The starting design is a 64-residue minibinder that lays two helices against a mostly helical surface of Csm2, a type III-A CRISPR-associated protein from Thermosipho.

Target sequence: MVIDKETAKKILDKNLDRGGIFLFKNSEELAKYISKYVNSTQLRKYFGEVKKISENEETFKYEIRKFLAIMLYSIARNKKVVNNKNKKGKNENEEINRILDDFSKSITNMVQVVSEGDLNYLKRFKDFFEAVVAYYKFYNPNSK

Starting design: KKLSKEERSVASGFFAIYRKFLADADSDSGSDDDDAAFRRYMLRRIRRLLRENFGREALDELRS

Here is the predicted structure of the unmutated complex.
Amino acid sequence: MVIDKETAKKILDKNLDRGGIFLFKNSEELAKYISKYVNSTQLRKYFGEVKKISENEETFKYEIRKFLAIMLYSIARNKKVVNNKNKKGKNENEEINRILDDFSKSITNMVQVVSEGDLNYLKRFKDFFEAVVAYYKFYNPNSK
Amino acid sequence: KKLSKEERSVASGFFAIYRKFLADADSDSGSDDDDAAFRRYMLRRIRRLLRENFGREALDELRS
Repeated sequence: MVIDKETAKKILDKNLDRGGIFLFKNSEELAKYISKYVNSTQLRKYFGEVKKISENEETFKYEIRKFLAIMLYSIARNKKVVNNKNKKGKNENEEINRILDDFSKSITNMVQVVSEGDLNYLKRFKDFFEAVVAYYKFYNPNSK
Repeated sequence: KKLSKEERSVASGFFAIYRKFLADADSDSGSDDDDAAFRRYMLRRIRRLLRENFGREALDELRS
């Protein structure tokens, strides 16, 4: 599952998202998709960085790109080594890495749309991330 | 403003998450750990998301 730029715009532009349908449906799907492979501690750290992005017209585009760089670096460090000698471990690690890449690509697409938009797009991005965290905790009640 | 059928379905689904967080927060009863604090914070944010996207009147209908 990847949120492309077209879908990202529908989530982030309130004029395109009647009643929050795109925001809530896509945040739920993303939360389910990452539930097994992005742990709660990491997700809460990324959300903490998103909350820190200043809603300042002059700086928010720089700050959201800085957030993206921090998140992508963290995700790259969490990728699993693929070992050809263990087919069972190889398949699971490849799946984990694919899901991490898809998550990275989805957030990258959304950040690009925010960078091309205004503060309302940033506010929706924060709302989207909050909804992802909420759905994640709902589907993973025992996670920290 | 009245919600469409699809908007009501989405709102009802997300409201179920709010109720789950409420139930979990009641189970935390006086806990000071980071997870309990996070759940209380998320309750406030989830309520805000519901109100801002669906309106107070629609939320009152979902509670009944």

The binder's first helix runs from target Ile21 and Phe24 across to Phe138. The second covers target Val133 and Ala134 with hydrophobic side chains and forms salt bridges with target Arg44, Asp127 and Glu130.

All structures and binding effects here are computed, not measured in a laboratory. Each trial makes changes to the binder in its best form so far, called the template.

Is predicted binding diminished in the variant with p.Met42Phe and p.Leu49Phe?

Result: Yes, diminished. In the template, binder Met42 rests on target Val133 and Ala134, and binder Leu49 on target Asp127, Glu130 and Ala131. Two rigid rings may fit poorly so close to the target helix, but the variant has no dependable placement to check this against.

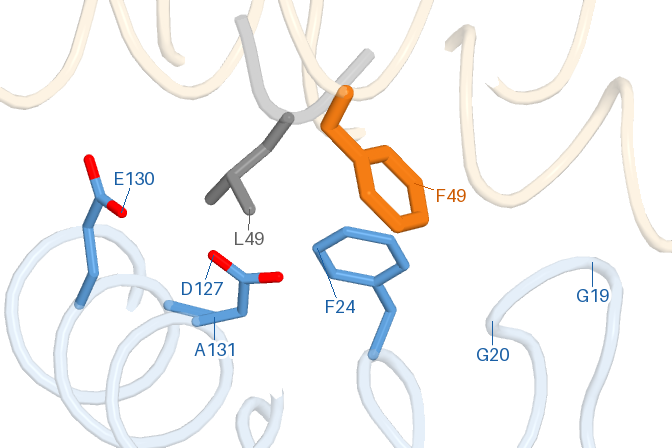
The p.Leu49Phe change, with the old side chain gray, the new one orange, and target residues including Phe24, Asp127 and Ala131 blue. These views use one predicted model apiece and draw its polar contacts as dashes; the text follows the consensus of the predictions, so the two can differ.

p.Ala16Met with p.Lys20Pro: keep or toss, binding-wise?

Result: Toss; predicted binding worsens. Binder Lys20 lies against target Phe138, which binder Ala16 only grazes. The new contacts are uncertain, though proline lacks a backbone hydrogen-bond donor and could distort the first helix.

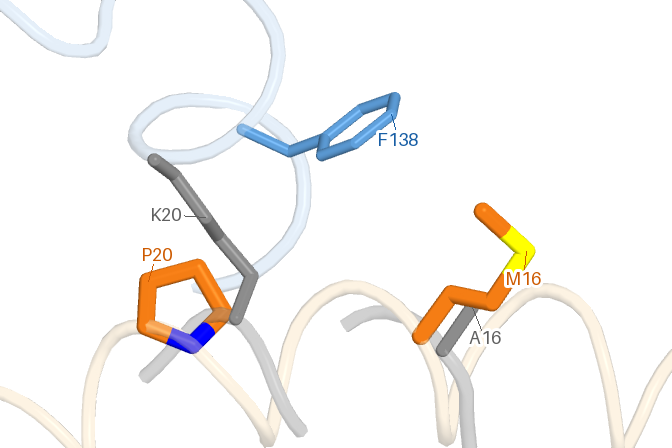
The p.Lys20Pro and p.Ala16Met changes beside target Phe138.

Are p.Phe38Tyr and p.Leu49Pro expected to increase affinity?

Result: No; a decrease is expected. Binder Phe38 normally meets target Arg44 and Val133, and this variant cannot be placed reliably. Proline may disrupt the second helix while removing leucine's packing, although the added tyrosine hydroxyl could also contribute.

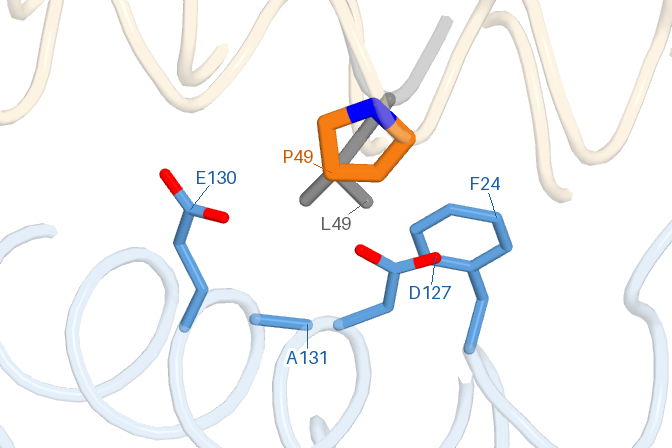
The p.Leu49Pro change with target Phe24, Asp127, Glu130 and Ala131.

Any binding penalty from p.Glu7Ser and p.Phe54Glu?

Result: Yes, a predicted penalty. Binder Glu7 hydrogen-bonds to the backbone of target Gly19, while binder Phe54 touches target Phe24. Serine may be too short to reach, and glutamate is a poor partner for an aromatic face, but how the variant sits is unresolved.

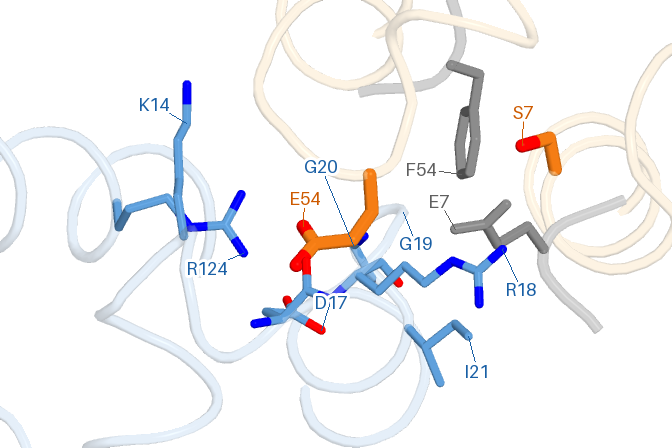
The p.Glu7Ser and p.Phe54Glu changes, overlaid on the template's pose, near target Arg18, Gly19, Ile21 and Arg124.

Is modelled binding diminished by p.Tyr41Phe and p.Leu49Phe?

Result: Yes, diminished. Binder Tyr41, which leans on target Phe47 and Lys51, loses its hydroxyl, and no trustworthy arrangement emerges. Every replacement of binder Leu49 so far accompanies a setback, suggesting that leucine suits the spot, though it never changes alone.

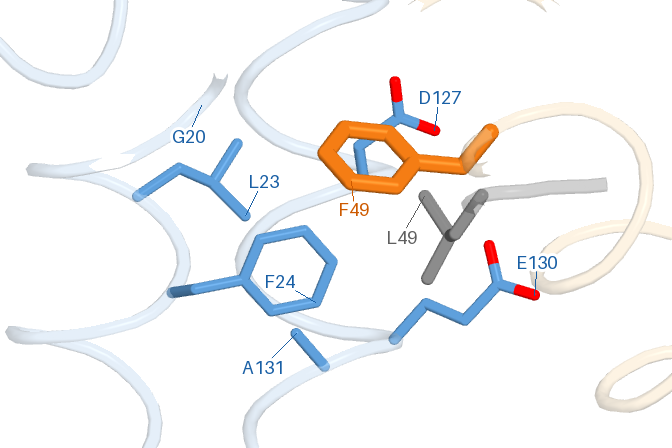
The p.Leu49Phe change among target Leu23, Phe24, Asp127 and Glu130.

Keep or toss p.Ile46Phe with p.Arg48Phe?

Result: Toss; computed binding worsens. In the template, binder Ile46 contacts target Ala134 and binder Arg48 pairs with target Asp127. The variant's position is unclear, but phenylalanine cannot make that salt bridge, and a ring at 46 may crowd the interface.

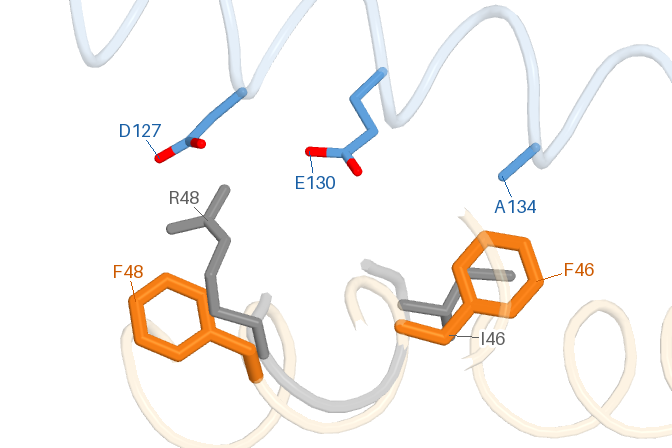
The p.Ile46Phe and p.Arg48Phe changes with target Asp127, Glu130 and Ala134.

Should we expect higher affinity from p.Tyr41Ile and p.Met42Val?

Result: No; lower affinity is expected. Both new side chains are shorter and branch near the backbone, which helices tend to dislike. They might lose their reach to target Phe47, Lys51, Val133 and Ala134, though the modelled complex is too uncertain to show it.

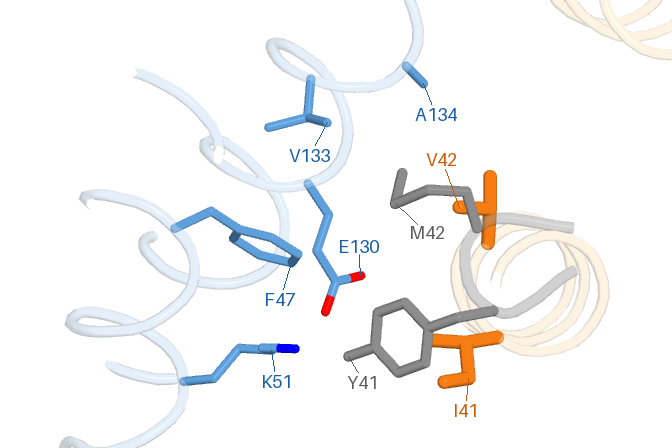
The p.Met42Val and p.Tyr41Ile changes, overlaid on the template's pose, with target Phe47, Lys51, Val133 and Ala134.

Is there a binding penalty for p.Asp35Tyr with p.Phe54Ser?

Result: Yes, a penalty is predicted. These changes remove the charge that pairs with target Arg44 and a ring that meets target Phe24. Either loss could matter, and there is no reliable picture of what replaces them.

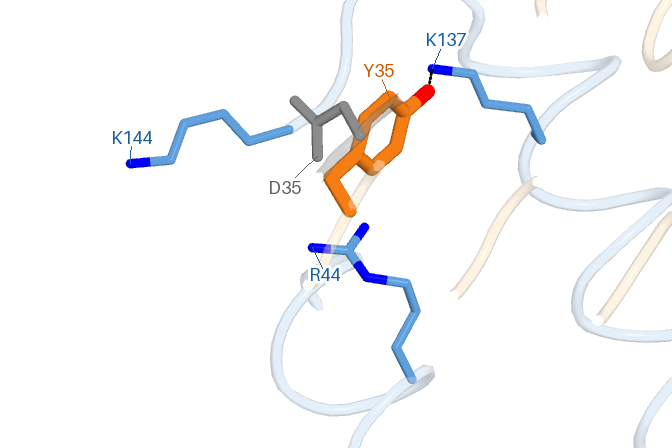
The p.Asp35Tyr change near target Arg44, Lys137 and Lys144.

Is predicted binding diminished with p.Phe14Tyr and p.Arg45Asn?

Result: No; it is greatly enhanced, and this variant becomes the template. Binder Tyr14 keeps the same target neighbours: Phe24, Ala131, Ala134 and Tyr135. Binder Asn45 still touches target Glu130, without the salt bridge.

Elsewhere, binder Asp24 gains a salt bridge to target Lys137, and binder Val10 and Leu49 reach target Ile21 and Phe24 respectively, while some other packing is lost. The binder may have settled differently, but the contacts neither explain so large a gain nor say which change drives it.

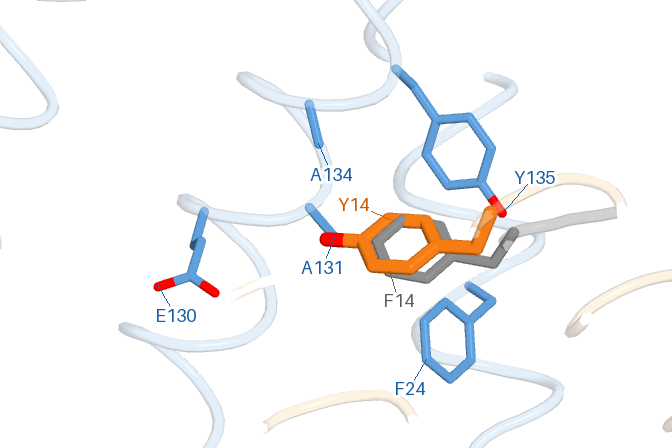
The p.Phe14Tyr change among target Phe24, Ala131, Ala134 and Tyr135.

p.Asn45Leu with p.Glu52Gln: keep or toss?

Result: Toss; predicted binding worsens sharply. Binder Glu52 sits near the like-charged target Asp127, so neutralizing it might seem helpful, while leucine puts a nonpolar group beside target Glu130. With no credible placement for the variant, the size of the drop is unexplained.

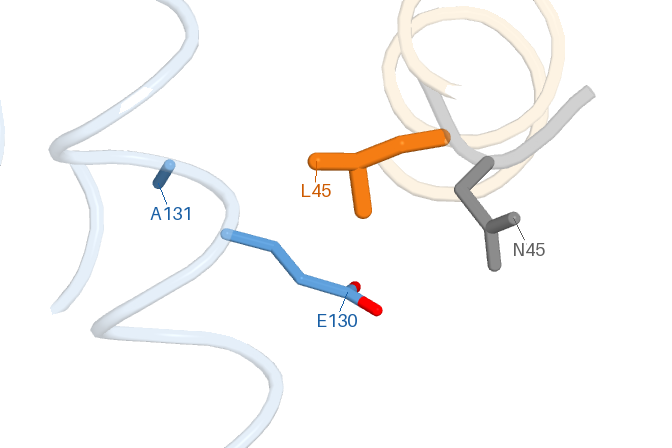
The p.Asn45Leu change beside target Glu130 and Ala131.

Are p.Asn45Arg and p.Asn53Tyr expected to raise affinity?

Result: Yes, an increase is expected, and both enter the template. Restoring binder Arg45 recovers the salt bridge to target Glu130. Binder Tyr53 retains asparagine's contact with target Phe24 and hydrogen bond to target Arg124, then adds packing against target Gly20, Arg124 and Asp127 and a hydrogen bond to that aspartate. A ring with a polar tip seems suited to this mixed patch, though either change could supply the gain.

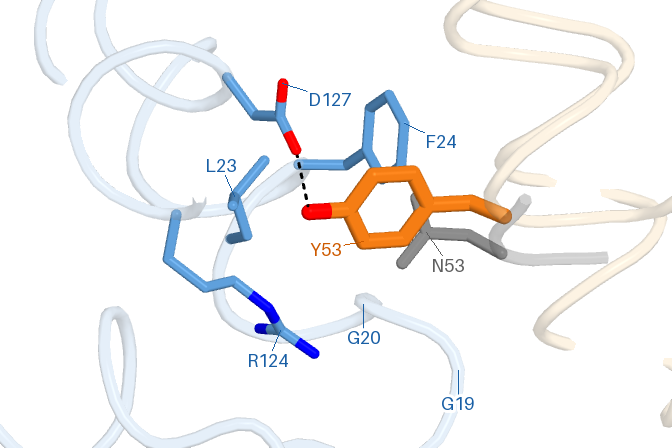
The p.Asn53Tyr change with target Gly20, Phe24, Arg124 and Asp127.

Any binding penalty from p.Tyr14Val and p.Arg48His?

Result: Yes, a large predicted penalty. Binder Val14 still reaches target Phe24 but loses Ala131, Ala134 and Tyr135. Binder Arg48, by now bridging target Asp127 and Glu130, gives way to a histidine with no lasting contact. Lost packing and lost charge pairing probably both count.

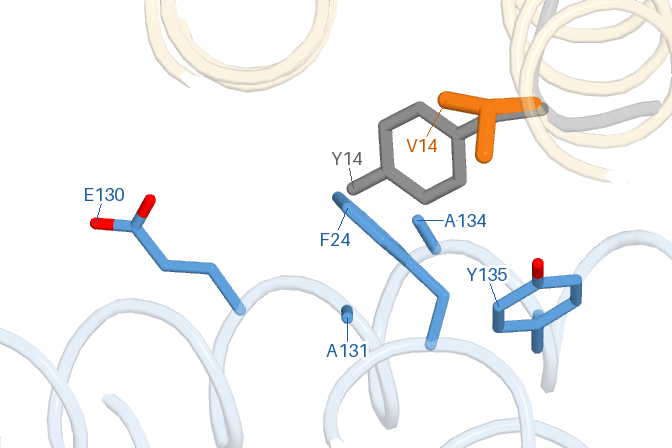
The p.Tyr14Val change among target Phe24, Ala131, Ala134 and Tyr135.

Is computed binding diminished by p.Ile17Val and p.Arg39Tyr?

Result: Yes, diminished. Binder Val17 keeps isoleucine's partners, target Ala134, Tyr135 and Phe138. Binder Arg39 only brushes target Lys144, whereas tyrosine lies against target Lys137 and hydrogen-bonds to it. These contacts do not explain the decline; perhaps valine fills its space less snugly.

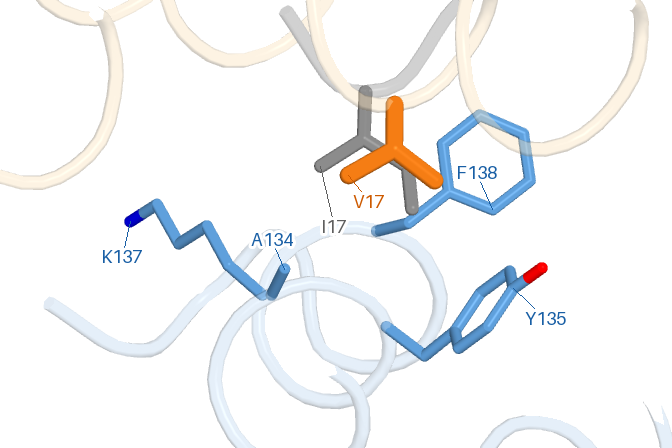
The p.Ile17Val change with target Ala134, Tyr135 and Phe138.

Binding-wise, keep or toss p.Asp24Ser with p.Tyr53Trp?

Result: Toss; modelled binding is much worse. Serine cannot maintain the salt bridge to target Lys137, and the bulkier tryptophan may be unable to reproduce tyrosine's hydrogen bonds to target Arg124 and Asp127. Both explanations are inferences, as the variant finds no convincing fit.

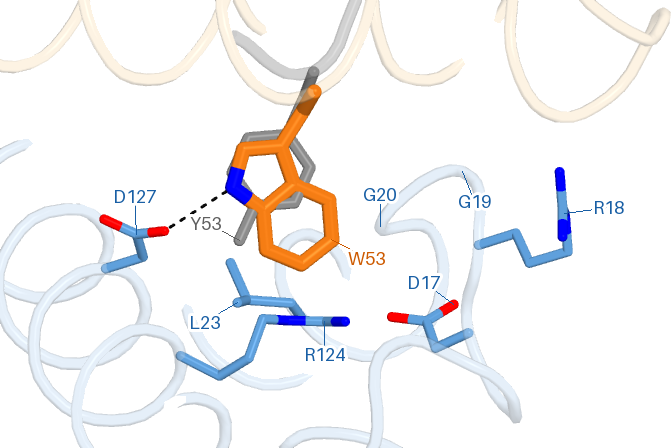
The p.Tyr53Trp change near target Gly20, Leu23, Arg124 and Asp127.

Are p.Gly13Arg and p.Lys20Leu expected to increase affinity?

Result: No; little difference is expected, and the template stays. Where glycine has no stable contact, binder Arg13 pairs with target Glu28 and touches target Phe138. Binder Leu20, like lysine, rests on target Lys137 and Phe138. Any benefit may be offset as binder Ile46 leaves target Ala134 and binder Arg48 loses its bridge to target Asp127.

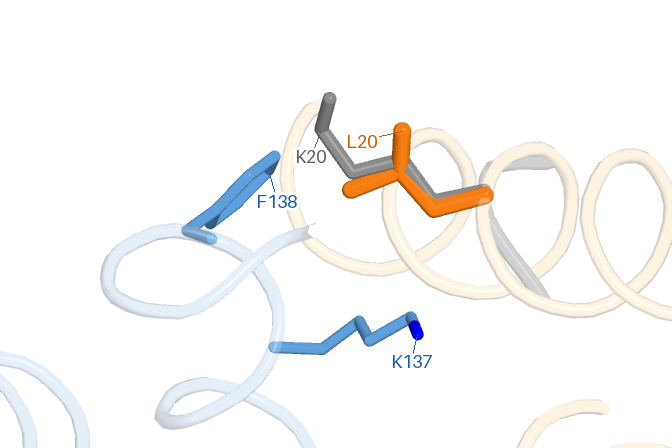
The p.Lys20Leu change beside target Lys137 and Phe138.

Do p.Glu7Ile and p.Asp24Tyr carry a binding penalty?

Result: Yes, a predicted penalty. Binder Ile7 keeps contact with target Ile21 and adds target Gly19. Binder Tyr24 touches target Lys137 but gives up the salt bridge, suggesting that extra packing may not make up for that charge pair.

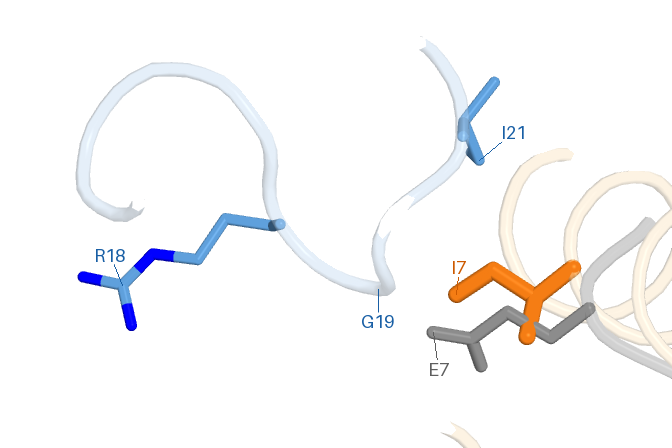
The p.Glu7Ile change with target Arg18, Gly19 and Ile21.

The best design overall carries p.Phe14Tyr and p.Asn53Tyr, with binder position 45 back at its original arginine. It is predicted to bind far better than the start, with a confidently modelled interface.

Final design: KKLSKEERSVASGYFAIYRKFLADADSDSGSDDDDAAFRRYMLRRIRRLLREYFGREALDELRS

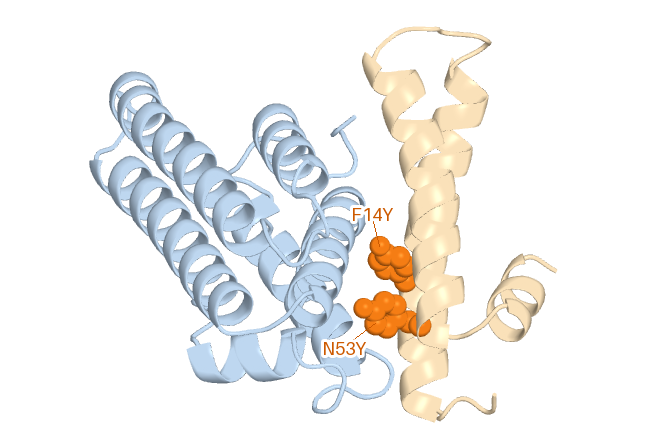
The final complex, with the target pale blue, the binder pale orange, and side chains that differ from the start as orange spheres.

For this target, the predictions favor a hydrophobic centre: binder Tyr14 spanning target Phe24 and the helix around target Ala134, supported by binder Ile17, Met42, Ile46 and Leu49, with rings at 38, 41 and 54. Binder Tyr53 offers both packing and hydrogen bonds near target Arg124 and Asp127. Around that centre they favor complementary charges, with binder Asp24 and Asp35 facing target Lys137 and Arg44, and binder Arg48 facing target Asp127 and Glu130. Binder position 45 appears to accept arginine or asparagine.

Because the changes come in pairs, single-position lessons remain tentative. Still, the predictions argue against prolines in the helices, extra bulk at binder positions 42, 46, 49 and 53, smaller side chains at 14, 17, 41, 42 and 54, and trading the salt bridges at 24, 35 and 48 for rings.